# Fitting an antibody to a ferredoxin's helices and loops

How do you cover a surface where greasy side chains sit beside charged groups and exposed backbone? Burying the greasy parts is generally favorable, but polar groups stripped of water need new partners. That is the problem posed by this bacterial 4Fe-4S ferredoxin, the delta subunit of 2-oxoglutarate ferredoxin oxidoreductase.

The target sequence is: MKGTAAQATGRIEIDFERCKACELCVPACPKTCIEMGKGINRQGYAAAVFARPGDCTGCAICAEFCPDVCIRVWR

The starting antibody Fv is: VH: QVQLVQSGAEVKKPGSSVKVSCKASGYTSKHDVFSWVRQAPGQGLEWMGRIIAIRGYTNYAQKFQGRVTITADKSTSTAYMELSSLRSEDTAVYYCARHDYGRRYYDAMDYWGQGTTVTVSS VL: QSVLTQPPSASGTPGQRVTISCSGSSSNIGIGDLNWYQQLPGTAPKLLIYDNNKRLRGVPDRFSGSKSGTSASLAISGLQSEDEADYYCAARDTSLRVDVFGGGIKLTVL

Folding the sequences together gives this model.
Amino acid sequence: MKGTAAQATGRIEIDFERCKACELCVPACPKTCIEMGKGINRQGYAAAVFARPGDCTGCAICAEFCPDVCIRVWR
Amino acid sequence: QVQLVQSGAEVKKPGSSVKVSCKASGYTSKHDVFSWVRQAPGQGLEWMGRIIAIRGYTNYAQKFQGRVTITADKSTSTAYMELSSLRSEDTAVYYCARHDYGRRYYDAMDYWGQGTTVTVSS
Amino acid sequence: QSVLTQPPSASGTPGQRVTISCSGSSSNIGIGDLNWYQQLPGTAPKLLIYDNNKRLRGVPDRFSGSKSGTSASLAISGLQSEDEADYYCAARDTSLRVDVFGGGIKLTVL
Repeated sequence: MKGTAAQATGRIEIDFERCKACELCVPACPKTCIEMGKGINRQGYAAAVFARPGDCTGCAICAEFCPDVCIRVWR
Repeated sequence: QVQLVQSGAEVKKPGSSVKVSCKASGYTSKHDVFSWVRQAPGQGLEWMGRIIAIRGYTNYAQKFQGRVTITADKSTSTAYMELSSLRSEDTAVYYCARHDYGRRYYDAMDYWGQGTTVTVSS
Repeated sequence: QSVLTQPPSASGTPGQRVTISCSGSSSNIGIGDLNWYQQLPGTAPKLLIYDNNKRLRGVPDRFSGSKSGTSASLAISGLQSEDEADYYCAARDTSLRVDVFGGGIKLTVL
């Protein structure tokens, strides 16, 4: 158990293999937590990555905008 | 239905800049992506760049990198394309076009503006 | 030159079936969705086919799209004089992170 007050942080998981690299989620995140990655998935896309997990608030805006339903949000 | 209305024709001197506007009306989406495409006389379509309107996220074709700036004003539903350091080969019709990057709409430019003729001459 | 390659012209007679081709690479047609645009003389382009083979509402079913590997085709059956236009393929290129057009193909109906 942490000895500090609970952190109000969110987190996301991006389905690496389903992502088609549309880039919508990048500007959709108000905390700029998401970037396009360098890893190539099996489809051949350079999928988005959760680049700054510490800044995420769990707002789910990125998941709402993802046209391929690639993003799972935890809060 | 979406309608894209562009600003009027322009005649420019070499070395100057042009800024073309594209006003969207009717149903629009927060997933909208706007592209700018030009067509020189007798030539094919040439993609210049796009903007994801959410936070002004842009991608430009390499050929125009450094000369083109695409912006959007959400309050007026208007996108802009500015091309600087104009030369005679920039004489073309400039189109704006909308993509709907929502769940069912990828990469397709389903609505186009009427075009704006820009003539660059001495 | 165009990232996507199309022959510069094609022709056919009314009633004939014509196939218009588009060639790309693994970074565009090979993995992405391909779109087809028609441009009638003096007008803005309009979308015909999206997602490789889906017709936009109002597009006649004599227009059909297909994709195989890094190549795509637009077929027009029952060719009509009003089909005389320029046809462009377009796709997103993931390597360049941009949209790309073919050079266009001028279809003449004889």

Nothing here is measured at the bench: both the structures and the outcomes are computer predictions. Antibody residues carry HC or LC for the heavy or light chain, and all others belong to the target. Numbering runs sequentially along each chain. Each mutant is built on the best design so far, called the template.

## Around P27 and E23

What does HC R55P/LC G32A do? Predicted binding is much weaker. In the template, HC R55 hydrogen bonds to the backbone of P27 and A28 and rests against P27 and P30, while LC G32 just grazes Y45. Proline cannot donate those bonds and may distort CDR-H2, but the mutant cannot be placed reliably, so this is only an inference.

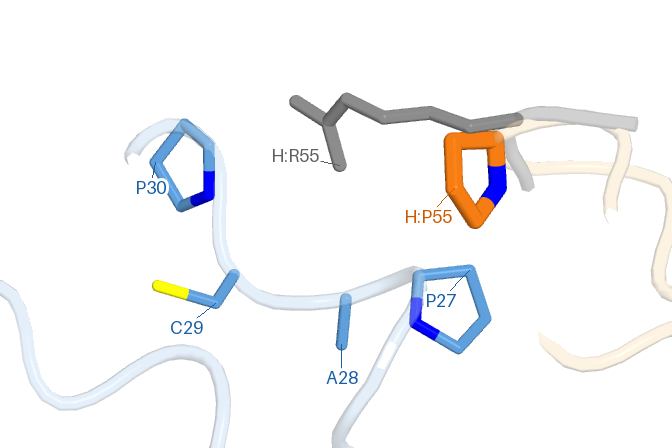
HC R55P, overlaid on the template's pose, with the old side chain gray, the new one orange and target residues P27, A28, C29 and P30 blue. Dashes in these pictures mark polar contacts in a single prediction; the text counts only contacts that most of the models share.

How does HC N59V/LC R97K fare? It scores far below the template. HC N59 only brushes E23, whereas LC R97 forms a salt bridge with it and lies against M36. Lysine keeps the charge but lacks arginine's broad, flat tip. With the mutant's position uncertain, neither mutation can be singled out.

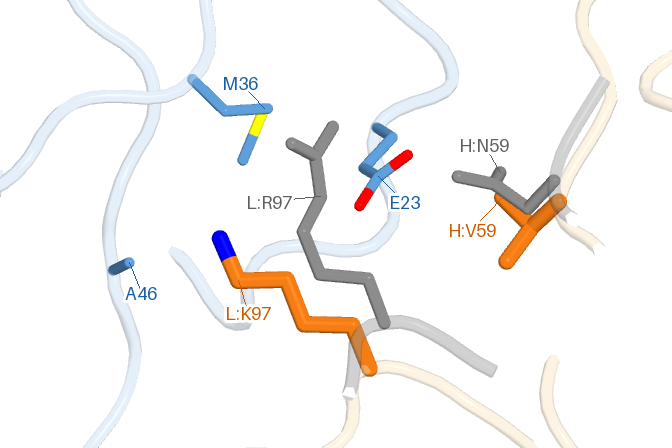
LC R97K and HC N59V with target residues E23, M36 and A46.

What about HC Y57N/LC G32V? The pair is predicted to weaken binding. HC Y57 hydrogen bonds to E23 and covers V26 and P27, a double job for which asparagine is probably too short. Valine also adds bulk near Y45. No dependable placement emerges to test either explanation.

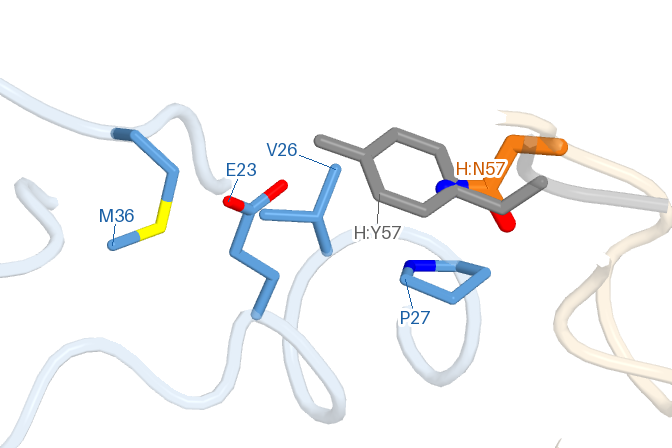
HC Y57N, overlaid on the template's pose, near target residues E23, V26, P27 and M36.

## The F65 patch and the G44 loop

What happens with HC H31K/HC I54Y? Predicted binding is stronger, and this mutant becomes the template. HC H31 touches L24 and F65; the lysine stays on F65 and hydrogen bonds to the backbone of E64. The tyrosine inherits the isoleucine's neighbors, P27, A28 and F65, and its ring may cover that hydrophobic patch more fully. HC R50 also gains a salt bridge with E23, so the benefit has several possible sources.

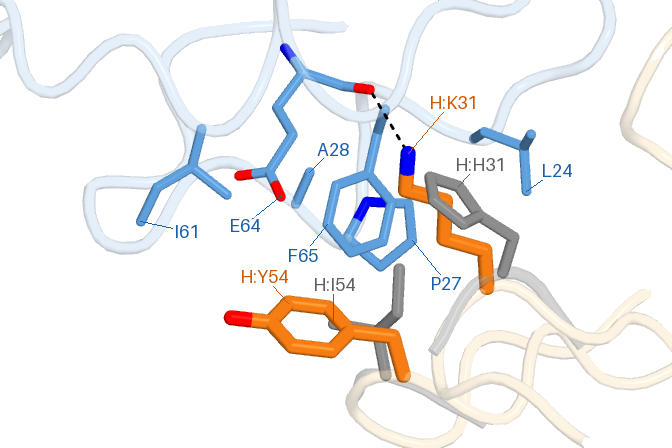
HC I54Y and HC H31K among target residues L24, P27, A28, E64 and F65.

Do the conservative swaps HC K30R/LC I31V matter? They are predicted to strengthen binding, and both carry forward. The arginine keeps the lysine's contact with F65 and adds a salt bridge to E64, plausibly through its longer reach. The valine touches G44 and Y45, where the template's isoleucine meets only G44. LC D33 also recovers a salt bridge with K20 seen in the starting design.

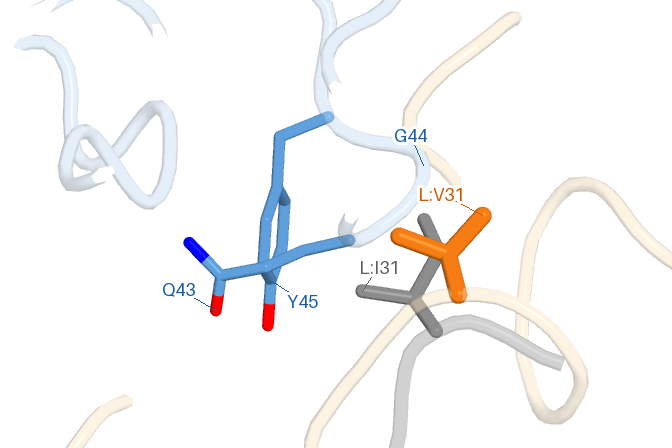
LC I31V beside target residues Q43, G44 and Y45.

Where does HC R50H/LC V31T land? It scores below the template. HC R50 pairs with E23, but the shorter, mostly neutral histidine finds no lasting contact. Threonine, shaped much like valine, still meets G44 and Y45. The lost salt bridge is the more visible explanation, though threonine's polarity could contribute.

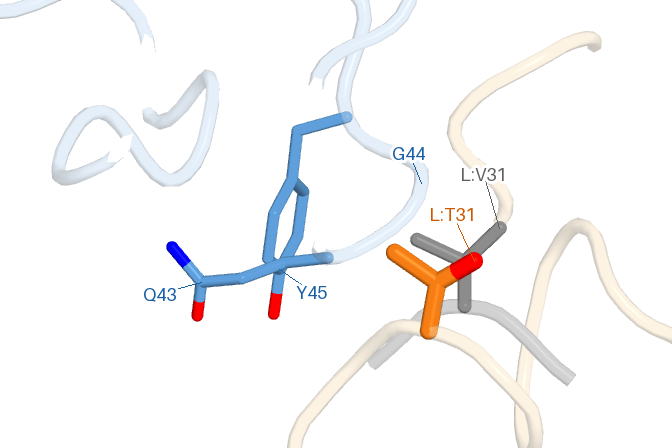
LC V31T beside target residues Q43, G44 and Y45.

How do two hydrophobic replacements, HC R30I/LC T94V, compare? The mutant is inferior by the score. Isoleucine preserves the contact with F65 but cannot pair with E64, and valine sits on Y45 as threonine does. HC Y106 also loses its packing against D68. This suggests that HC position 30 benefits from charge as well as bulk.

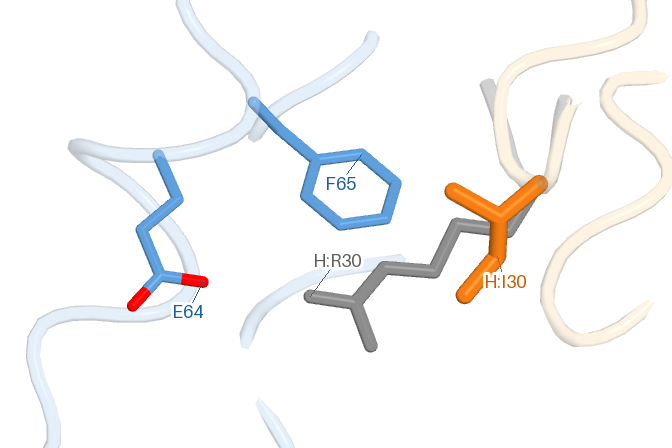
HC R30I with target residues E64 and F65.

What comes of two leucines, HC I52L/HC G102L? Predicted binding is far weaker. HC I52 nestles against E23, L24 and P27, and leucine keeps only the latter two. HC G102 skims P67, while its replacement has no stable partner. Although HC K31 gains contact with E64, the HC R50 salt bridge disappears, HC Y54 leaves P27 and HC Y57 leaves V26. Moving a side-chain branch or losing a flexible glycine may unsettle the surrounding fit.

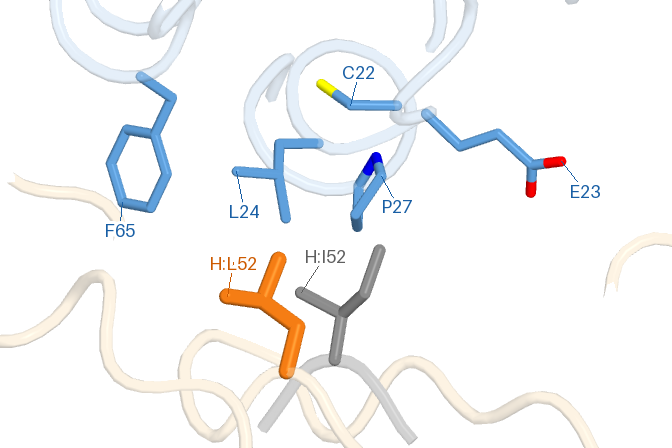
HC I52L among target residues C22, E23, L24, P27 and F65.

And HC R30T/HC Y54F? This mutant scores far below the template, and its placement is uncertain. Threonine cannot reproduce the arginine's salt bridge to E64 and offers less surface to F65. Phenylalanine keeps the ring that faces P27, A28 and F65, dropping only a hydroxyl. The template's contacts give that hydroxyl no clear role.

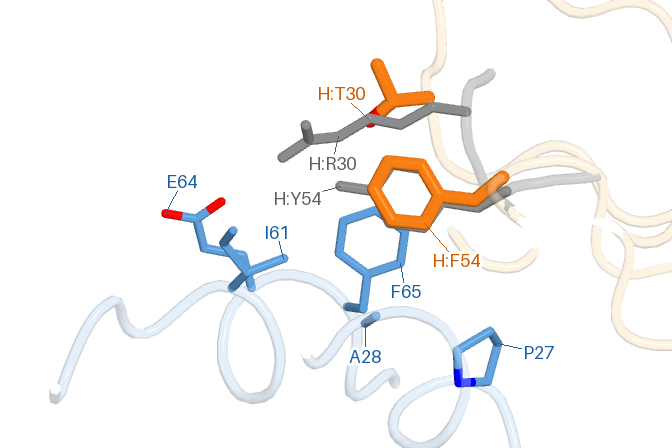
HC Y54F and HC R30T with target residues P27, A28, E64 and F65.

## The loop from K20 to E23

What is the effect of HC D107H/LC T94N? The mutant is superior by the score and becomes the template. HC D107 has no steady partner, whereas histidine hydrogen bonds to the backbone of K20 and lies against K20 and Y45. The asparagine trades threonine's contact with Y45 for a hydrogen bond to the backbone of G44.

Nearby, HC R104 gains a backbone hydrogen bond to K20, and LC D33 bonds to Y45. Together, these polar links appear to outweigh the loss of the salt bridge between LC R97 and E23.

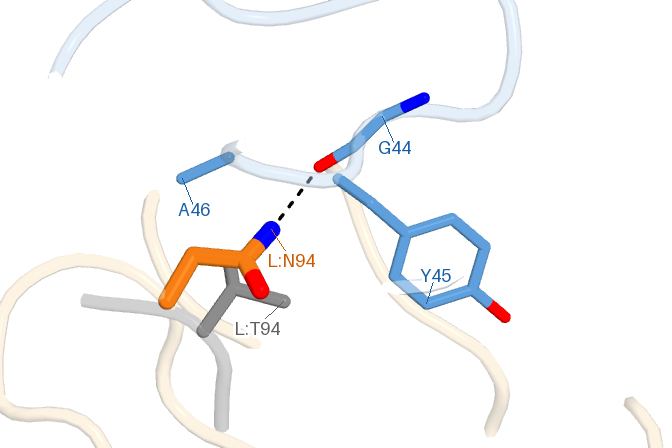
LC T94N beside target residues G44, Y45 and A46.

What do two tyrosines, HC I52Y/LC R92Y, bring? They are predicted to weaken binding greatly. HC Y52 retains the isoleucine's neighbors and adds a hydrogen bond to the backbone of C22. LC Y92 bonds to E23, replacing the arginine's bond to the backbone of A21. However, HC K31 loses its contact with L24, HC R104 its bond to K20 and HC Y106 its contact with C22. The rings may be pushing other residues out of place.

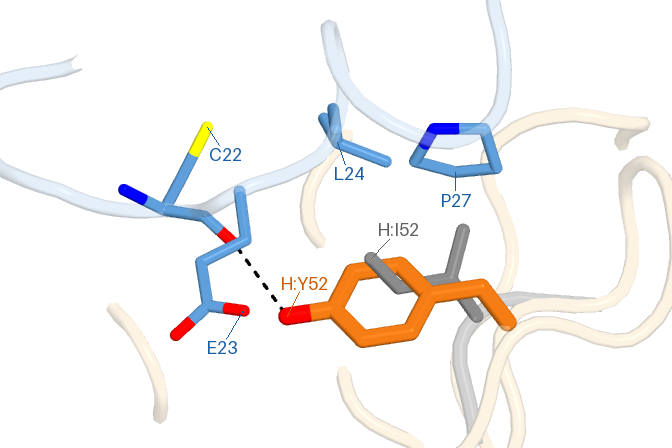
HC I52Y among target residues C22, E23, L24 and P27.

How does the interface respond to LC R92H/LC R97I? Predicted binding is much weaker. Histidine gives up the bond to A21 without finding another partner, and isoleucine leaves M36 and only grazes E23. LC N94 gains some packing against G44. The arginines probably supply reach, and positive charge near E23, that their replacements lack.

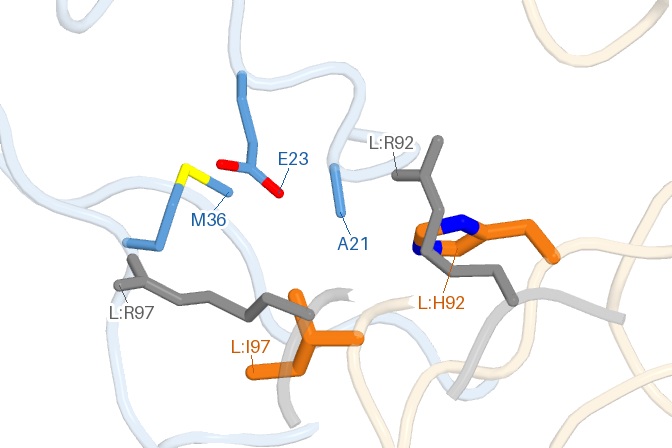
LC R97I and LC R92H with target residues A21, E23 and M36.

## The helical face and its flanking loops

What if two side chains shrink, as in HC K31G/HC Y57T? The mutant is far inferior by the score. Lysine's contacts with L24 and F65 dwindle to almost nothing with glycine. Threonine just reaches P27, giving up the tyrosine's hydrogen bond to E23 and its cover over V26. Both changes plausibly leave hydrophobic target surface exposed.

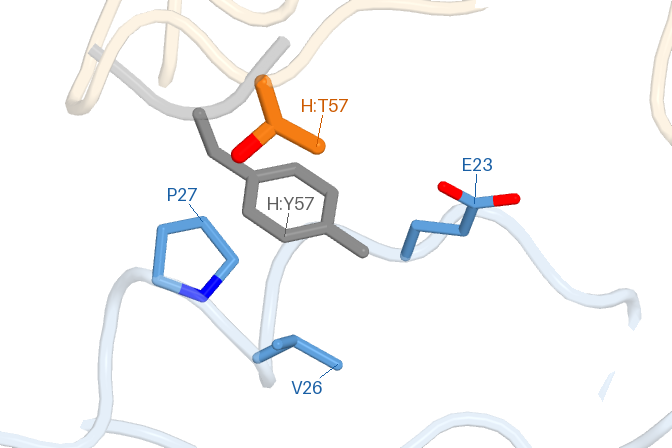
HC Y57T with target residues E23, V26 and P27.

How does HC Y54R/LC N94T compare? It scores below the template. Arginine keeps the tyrosine's contacts with P27, A28 and F65 and adds hydrogen bonds to the backbone of P27 and A28. Threonine returns to Y45 at the expense of the bond to G44, and HC R104 loses its bond to K20. Those losses may outweigh the gains, leaving the arginine's own effect unresolved.

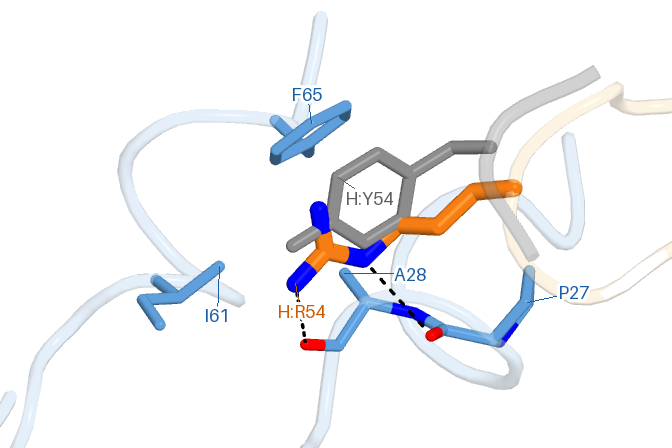
HC Y54R among target residues P27, A28, I61 and F65.

What follows from the charge changes HC Y106R/LC R97D? They are predicted to weaken binding. HC Y106 spans C22, P67 and D68 and hydrogen bonds to D68. Arginine forms a salt bridge with D68 and touches K20, but abandons C22 and P67. The aspartate loses the M36 contact and puts a negative charge near E23, which likely repels it. LC R92 gains a salt bridge to E23, while HC R104 loses its bond to K20.

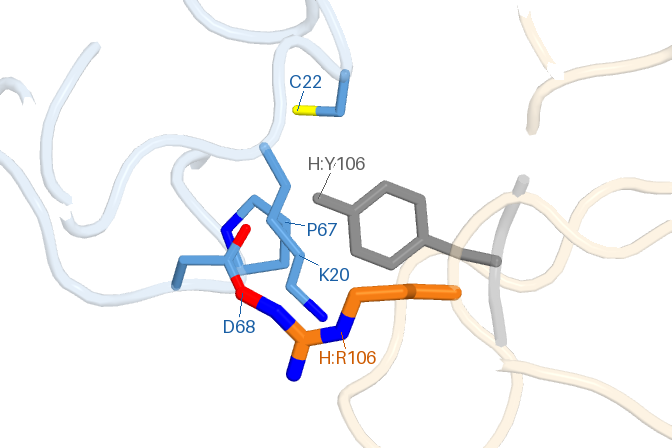
HC Y106R with target residues K20, C22, P67 and D68.

What about HC R55N/LC V31A? Predicted binding is far weaker. Asparagine reaches P27 but not the arginine's other neighbor, P30. Alanine stays on G44 and adds a hydrogen bond between the two backbones. Meanwhile, HC I52 comes away from E23 and P27, and HC Y54 from P27, suggesting that CDR-H2 sits less snugly.

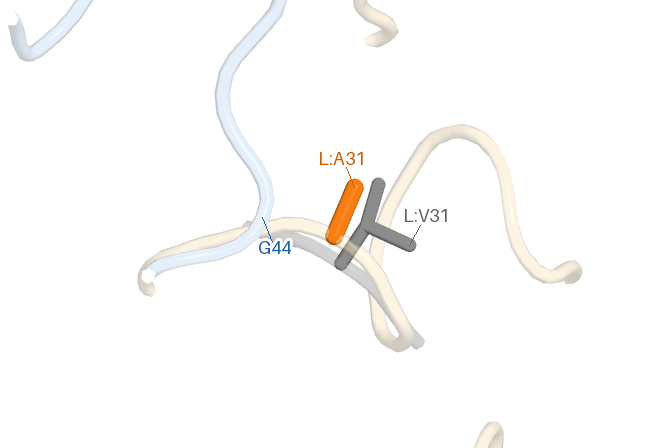
LC V31A beside target residue G44.

How does HC K31F/HC H107R turn out? It is inferior by the score. Phenylalanine touches F65 but misses L24, which the lysine reaches. Arginine preserves the histidine's interactions with K20 but not with Y45. LC R92 gains a salt bridge to E23, yet the bonds from HC R104 to K20 and LC D33 to Y45 vanish, and HC Y106 stops packing against D68. The compact histidine ring may suit this junction better.

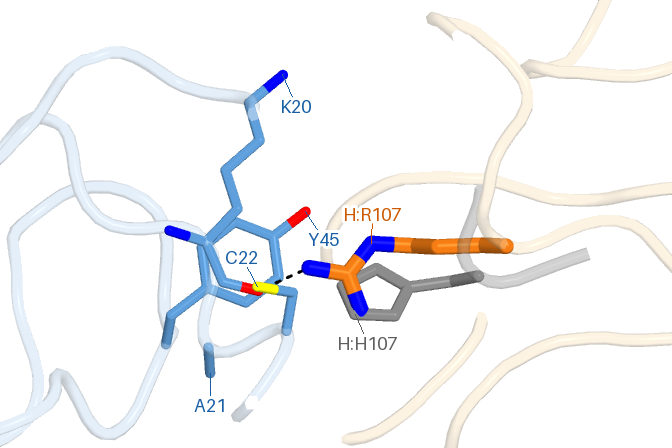
HC H107R with target residues K20, A21, C22 and Y45.

## The interface as a whole

The best design combines HC K30R/HC H31K/HC I54Y/HC D107H with LC I31V/LC T94N. It scores far above the starting antibody, and its interface is predicted with moderate confidence.

Its sequence is: VH: QVQLVQSGAEVKKPGSSVKVSCKASGYTSRKDVFSWVRQAPGQGLEWMGRIIAYRGYTNYAQKFQGRVTITADKSTSTAYMELSSLRSEDTAVYYCARHDYGRRYYHAMDYWGQGTTVTVSS VL: QSVLTQPPSASGTPGQRVTISCSGSSSNIGVGDLNWYQQLPGTAPKLLIYDNNKRLRGVPDRFSGSKSGTSASLAISGLQSEDEADYYCAARDNSLRVDVFGGGIKLTVL

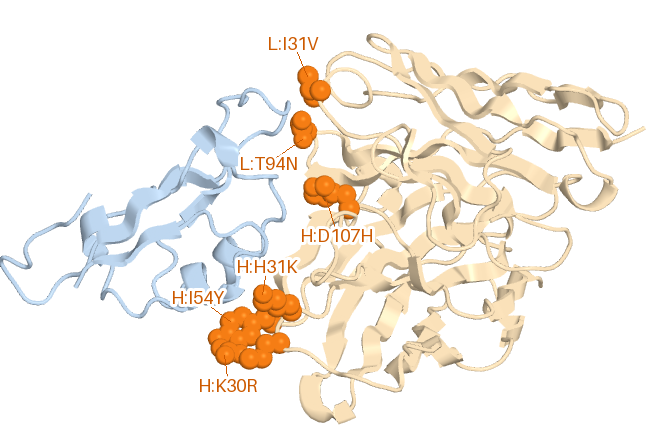
The whole complex, with the target pale blue, the antibody pale orange and the side chains that differ from the start as orange spheres.

Because the mutations come in pairs, preferences at single positions remain inferences. Over the hydrophobic face formed by L24, P27 and F65, the predictions favor isoleucine at HC 52, tyrosines at HC 54 and HC 57, and the long side chains of HC K31 and HC R55. Near the acidic residues they favor arginine: HC R30 pairs with E64, while HC R50, LC R92 and LC R97 lie around E23, though their salt bridges come and go.

Along the target's loops, the predictions favor rings and hydrogen bonds to backbone. HC Y106 covers C22, P67 and D68, HC H107 links K20 and Y45, and LC N94 bonds to G44, where the small hydrophobic LC V31 also rests.

They disfavor shortening the arginines or HC Y57, reshaping HC I52, and placing an acid beside E23. They also caution against judging a mutation by one new hydrogen bond, since several mutants gain one, lose contacts elsewhere and score below their template.